# Side-chain replacements in a minibinder against ADP-ribose pyrophosphatase

The target is an ADP-ribose pyrophosphatase from Candidatus Nealsonbacteria.

Target sequence: MPNQYKNQIEVTIRAVICKDDEILVCKYREKDYCFFPGGHLEFGEKADEALIREMKEEAGLELTNCNFIGALENFFIEDDEDHHEIILAFEGSVYDGKLESLEDHLDFFWKDTNELVKGNILPLALSRAIIKWLEDKKPFWESQIN

Starting sequence of the 71-residue minibinder: MSELQFKIEVVYMIVQGHTNEEIAEALRENGASDDEIRKVTTDLINHVEPPSEQQKYIKARLIDLKKYMGS

The site is a largely helical surface near the target's C terminus, where hydrophobic V117, L124 and I131 lie among polar and charged residues, including N114, K118, R128, K132 and E135. The binder initially meets it mainly through helix 1. All structures and binding outcomes described here are computed, and none comes from an experiment. Each mutant is compared with the parent sequence, meaning the best design at that point.

## E to D at position 9, Y to S at position 12, P to Q at position 51

This mutant is expected to be a stronger binder and becomes the parent sequence. In binder helix 1, D9 keeps the salt bridge to target R128, while the small S12 gives up most of the tyrosine's packing and its hydrogen bond to target Q144. Binder loop residue Q51 has no stable partner. Elsewhere, binder H47 gains a hydrogen bond to the backbone of target N114, and binder S52 settles against target D32. These gains may offset the lost ring, but no single replacement can be credited.

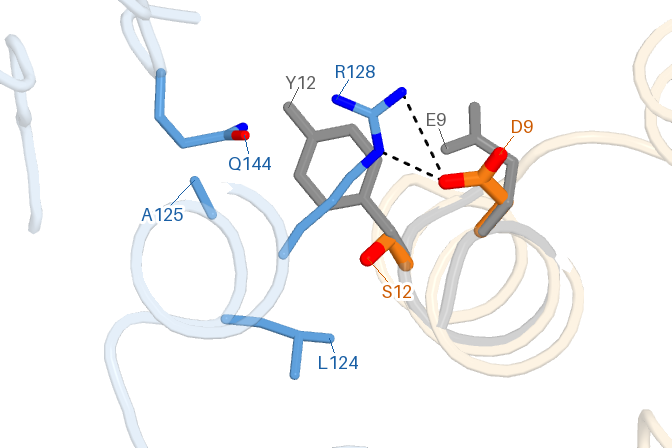
Y to S at position 12 and E to D at position 9, with old side chains gray, new ones orange, and target L124, A125, R128 and Q144 blue. The close-ups each come from a single predicted structure, whose polar contacts are dashed; the text goes by what most predictions agree on, which may be fewer bonds.

## L to F at position 4, Q to L at position 54

The pair is predicted to diminish binding greatly and is not kept. In the parent sequence, L4 of helix 1 nestles against target N114, V117 and I131, and Q54 of helix 4 hydrogen-bonds to the backbone of target G119. The mutant cannot be placed reliably. Phenylalanine may be too bulky, and a leucine side chain cannot form that hydrogen bond.

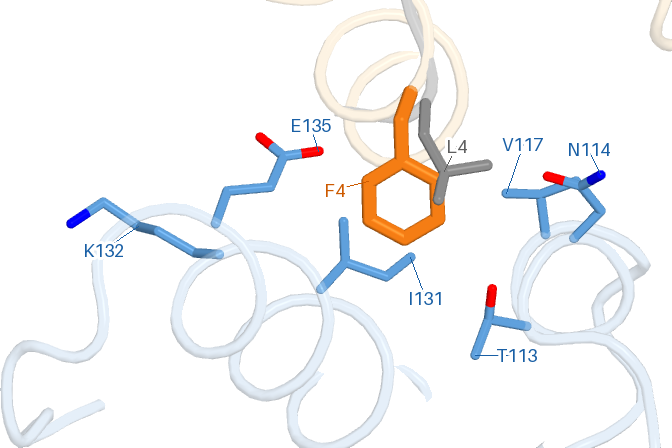
L to F at position 4, laid onto the parent's pose beside target N114, V117 and I131.

## K to E at position 39, E to D at position 49

A weaker binder is expected here, so the parent sequence stands. Position 39, in binder helix 3, has no lasting target contact with either residue. Binder loop residue E49 grazes target K118, which the shorter aspartate apparently cannot reach. Binder H47 also loses its hydrogen bond to target N114 and its packing against target K118, so part of the cost may be indirect.

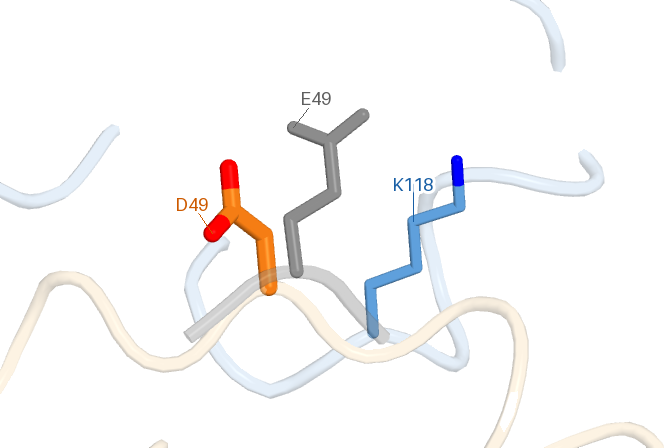
E to D at position 49, with target K118.

## I to Q at position 8, E to Y at position 49, Q to N at position 54

This mutant is expected to be a much weaker binder and is discarded. Binder I8, in helix 1, normally lies against target V117, L124, R128 and I131. The mutant adopts a different pose, with its Q8 near target C18 and K19, its Y49 near target D48, and its N54 near target E62 and Y95. A polar amide facing the hydrophobic patch plausibly disfavors the original site, although the other replacements may contribute.

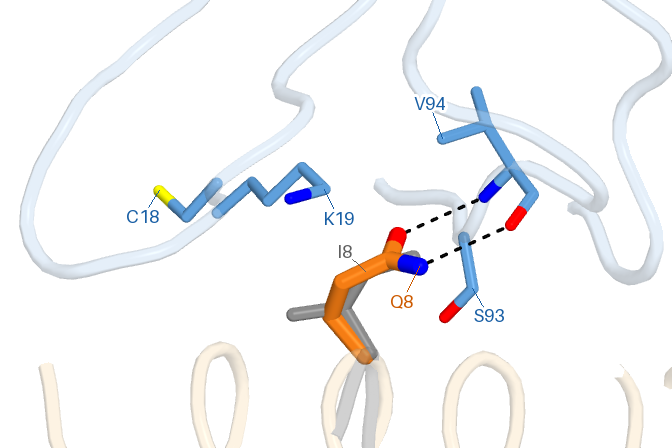
I to Q at position 8, with the old binder laid onto the new pose beside target C18, K19, S93 and V94.

## I to L at position 8, H to F at position 47

These replacements are predicted to diminish binding, and neither is retained. Binder L8 still meets target V117, R128 and I131, but trades L124 for S127. In binder helix 3, F47 rests against target N114, E115, V117 and K118 without the histidine's hydrogen bond. Altered branching at position 8 or a poorly fitting ring at position 47 could be responsible.

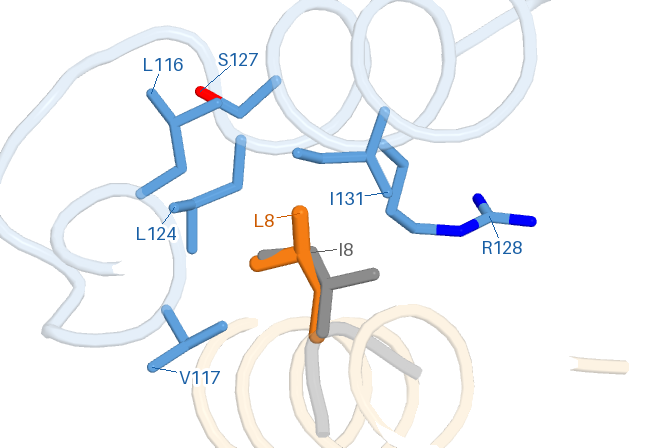
I to L at position 8, with target V117, L124, S127, R128 and I131.

## Q to N at position 5, Q to H at position 16

Predicted binding falls sharply, leaving the parent sequence in place. Both glutamines of binder helix 1 only brush the target, Q5 at target I131, K132 and E135, and Q16 at target Q144. No dependable pose emerges for the mutant, and such light contacts do not explain so large a loss.

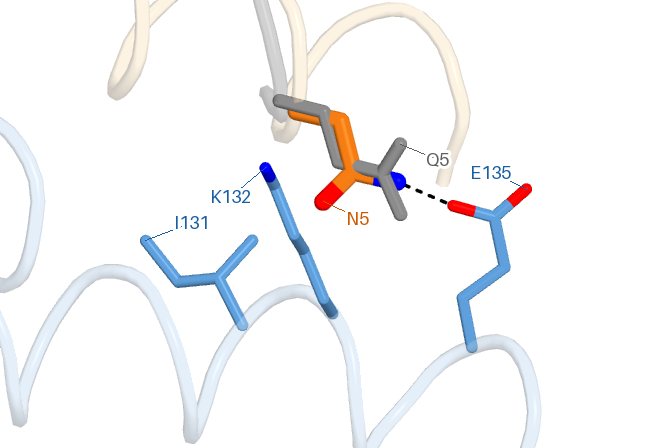
Q to N at position 5, with target I131, K132 and E135.

## L to D at position 4, I to W at position 8, Q to K at position 55

The result is expected to be a far weaker binder and is set aside. Its placement is uncertain, but aspartate would bring charge to target V117 and I131, and tryptophan could crowd the space that binder I8 fills. Lysine may also disturb the hydrogen bond from binder Q55, in helix 4, to the backbone of target K118.

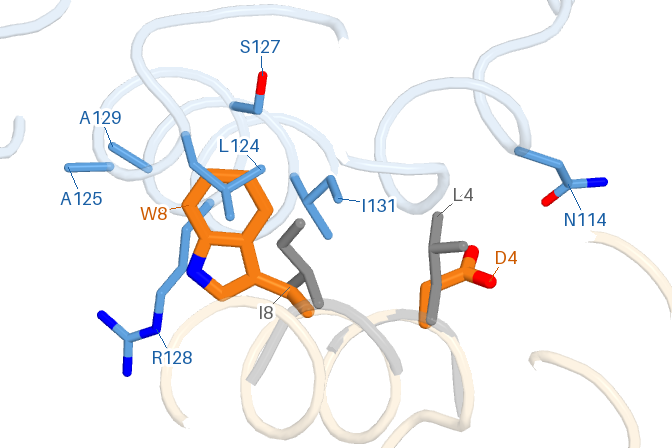
I to W at position 8 and L to D at position 4, laid onto the parent's pose beside target N114, L124, R128 and I131.

## Q to R at position 5, S to T at position 52

Together these replacements are predicted to boost binding, and both enter the parent sequence. Where glutamine makes only glancing contact, binder R5 lies against target K132, although its charge sits near the positive target residues R128 and K132. Binder T52 preserves the loop's contact with target D32. Packing by the long arginine may outweigh the repulsion, or threonine may steady the loop.

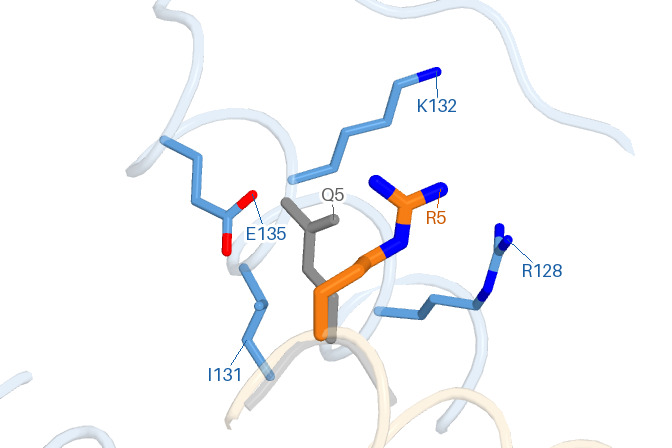
Q to R at position 5, with target R128, I131, K132 and E135.

## R to Q at position 5, H to F at position 47

This combination is predicted to diminish binding severely and is dropped. It removes the binder arginine that meets target K132 and the histidine that hydrogen-bonds to target N114, and the mutant has no well-defined position on the target. Phenylalanine at position 47 again accompanies a loss, though its own share is unknown.

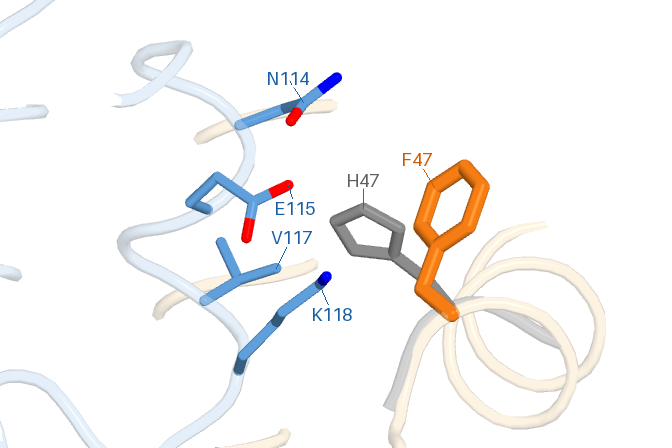
H to F at position 47, laid onto the parent's pose beside target N114, E115, V117 and K118.

## S to Y at position 12, H to M at position 47

A stronger binder is expected, and this mutant becomes the parent sequence. The restored binder Y12 covers target L124, A125 and R128, a surface that serine hardly reaches. Binder M47 gives up the histidine's hydrogen bond and its contact with target K118, and lies against target N114 and V117. Both replacements plausibly extend the nonpolar interface. The earlier gain with serine may therefore come from its companion replacements.

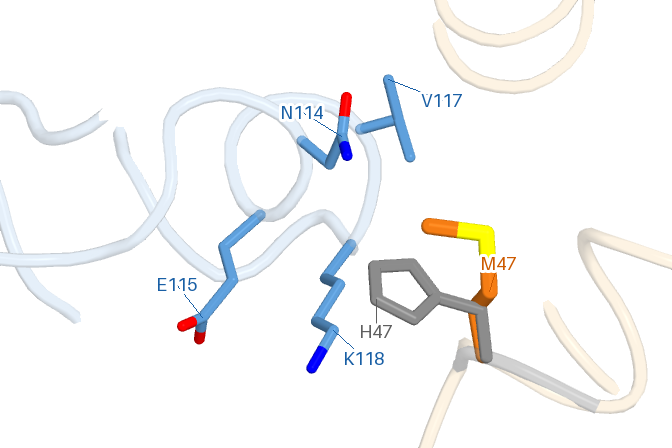
H to M at position 47, with target N114, E115, V117 and K118.

## V to P at position 11, E to Y at position 53, Q to R at position 55

Binding is predicted to diminish greatly, so none of these is carried forward. In the parent sequence, V11 touches target L124, Q55 engages target K118 and N120, and E53 in helix 4 has no stable partner. The mutant yields no trustworthy pose. Proline, which lacks a backbone amide hydrogen, may distort helix 1, but its effect is not isolated.

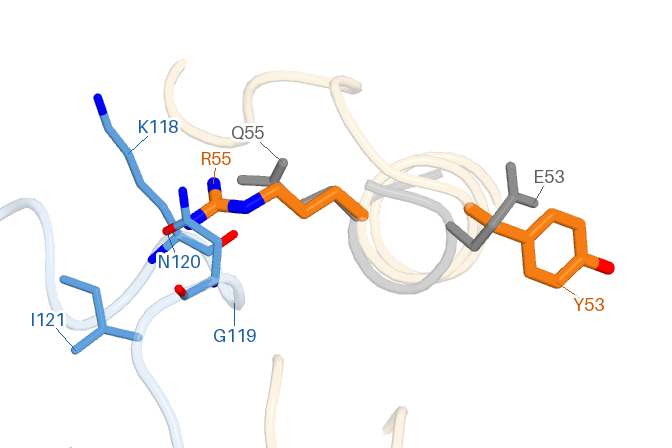
Q to R at position 55 and E to Y at position 53, laid onto the parent's pose beside target K118, G119, N120 and I121.

## I to W at position 8, Q to Y at position 54

This mutant is expected to be a much weaker binder and is not adopted. Binder I8 is surrounded by target V117, L124, S127, R128 and I131, while binder Q54 hydrogen-bonds to target G119. With no reliable model of the new complex, crowding by tryptophan and loss of that bond remain only possible explanations.

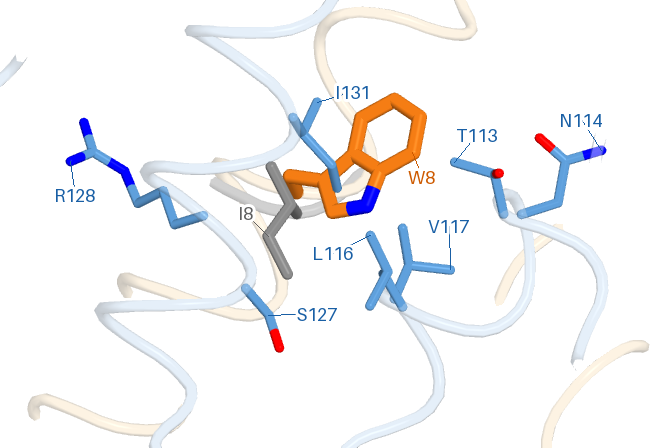
I to W at position 8, laid onto the parent's pose beside target V117, S127, R128 and I131.

## R to Q at position 5, G to N at position 70

The two replacements are predicted to diminish binding markedly, and the parent sequence is unchanged. By now binder R5 lies along target I131 and K132 and forms a salt bridge with target E135. Glutamine merely skims these residues, and the pose shifts. Because binder loop position 70 makes no persistent contact before or after, losing arginine is the likelier cause.

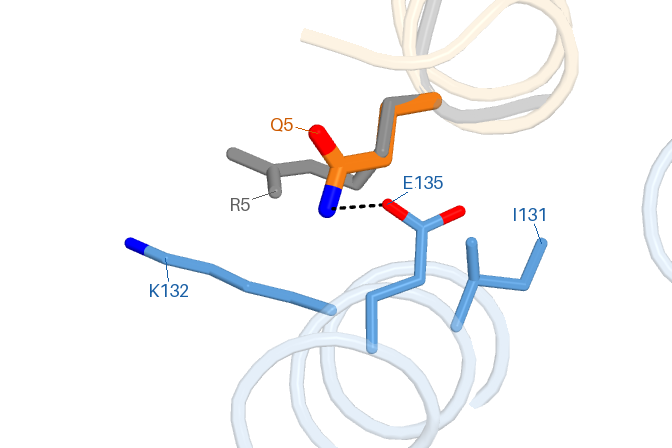
R to Q at position 5, with target I131, K132 and E135.

## L to I at positions 4 and 44

A weaker binder is expected, so both leucines stay. Binder I4 keeps the same partners, but I44 in helix 3 loosens its contact with target V117. Binder V11 loses target L124, while binder M47 gains target K118. Branching closer to the backbone may alter the fit around the hydrophobic patch.

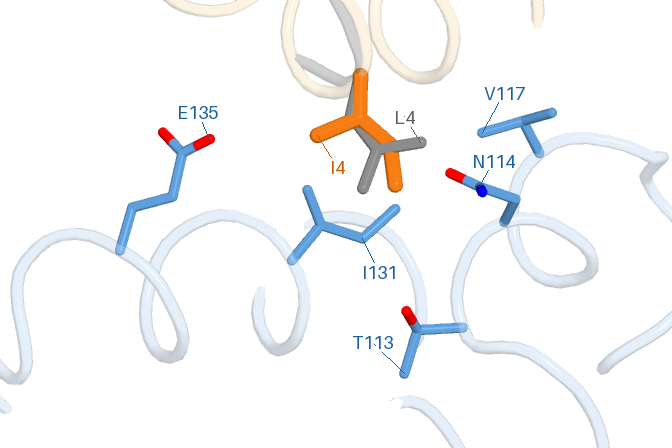
L to I at position 4, with target N114, V117 and I131.

## V to T at position 15, E to S at position 53

Predicted binding is essentially unchanged, and the parent sequence is retained. In binder helix 1, T15 meets target L124 as the similarly shaped valine does, and binder position 53 remains unengaged. Binder V11 loses its contact with target L124, and binder Q54 its hydrogen bond to target G119, suggesting that neither interaction is indispensable.

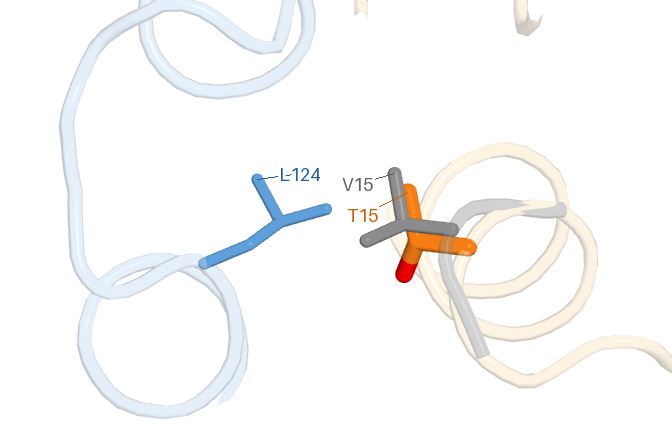
V to T at position 15, with target L124.

## V to T at position 11, Y to F at position 12, E to L at position 53

This mutant is expected to bind about as well as the parent sequence and does not replace it. Binder T11 keeps target L124 and adds a hydrogen bond to the backbone of target V117. Binder F12 preserves the ring's contacts and reaches target Q144, so the tyrosine hydroxyl seems unnecessary. Binder L53 finds no steady partner, while M47 gains target K118. The added contacts bring no clear predicted benefit.

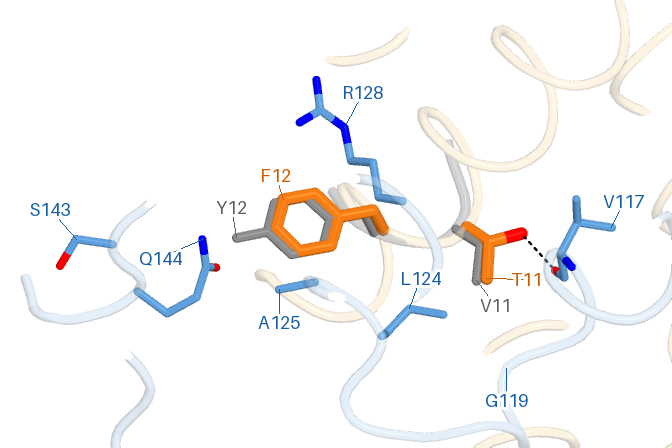
Y to F at position 12 and V to T at position 11, with target V117, L124, A125, R128 and Q144.

## K to T at position 7, M to W at position 47

This pair is predicted to diminish binding sharply, and neither replacement is kept. In the parent sequence, K7 of helix 1 and M47 of helix 3 both lie against target V117, and the methionine also meets target N114. The mutant's position on the target is uncertain. The short threonine may not reach target V117, and a rigid tryptophan may not fit where flexible methionine does, but the two effects cannot be separated.

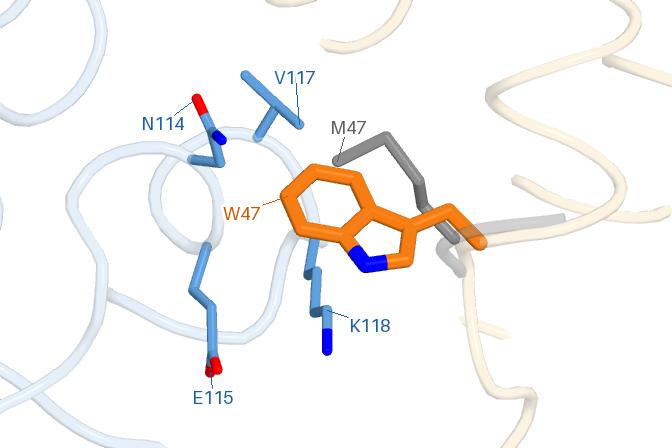
M to W at position 47, with target N114, E115, V117 and K118.

## The final design and what the target favors

The best design is the parent sequence established by S to Y at position 12 and H to M at position 47. It differs from the start in carrying R5, D9, M47, Q51 and T52. It is expected to be a much stronger binder than the starting design, and its interface is modelled with confidence.

Final sequence: MSELRFKIDVVYMIVQGHTNEEIAEALRENGASDDEIRKVTTDLINMVEPQTEQQKYIKARLIDLKKYMGS

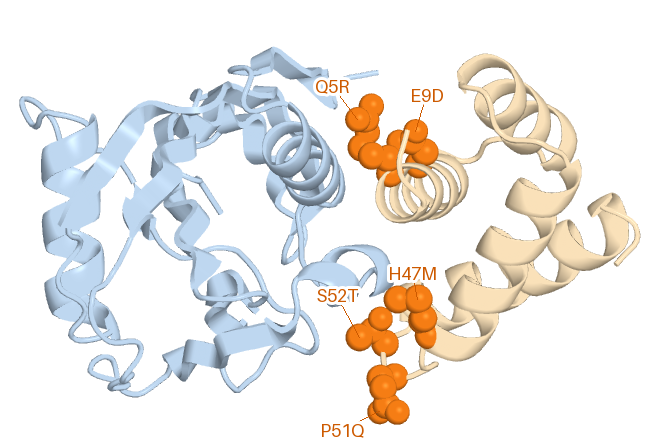
The final complex, with the target pale blue, the binder pale orange, and side chains that differ from the start as orange spheres.

The predictions favor a helix that covers target V117, L124 and I131 with closely fitting, mostly nonpolar side chains. On the binder, this means leucine at position 4, isoleucine at 8, valine or threonine at 11 and 15, and probably an aromatic ring at 12. Binder L44 and M47 complete the packing around target V117 from helix 3.

Around this core, the favored design pairs binder R5 with target E135 and binder D9 with target R128. Binder T52 rests on target D32, and the glutamines at 54 and 55 hydrogen-bond to the target backbone. Binder position 53 appears tolerant of varied side chains.

The predictions disfavor mutants with aromatic or charged residues at binder position 4, departures from isoleucine at 8, amides in place of arginine at 5, proline in helix 1, or phenylalanine or tryptophan at 47. Even exchanges between leucine and isoleucine accompany weaker predicted binding. Since every mutant combines replacements, these preferences for individual positions remain inferences.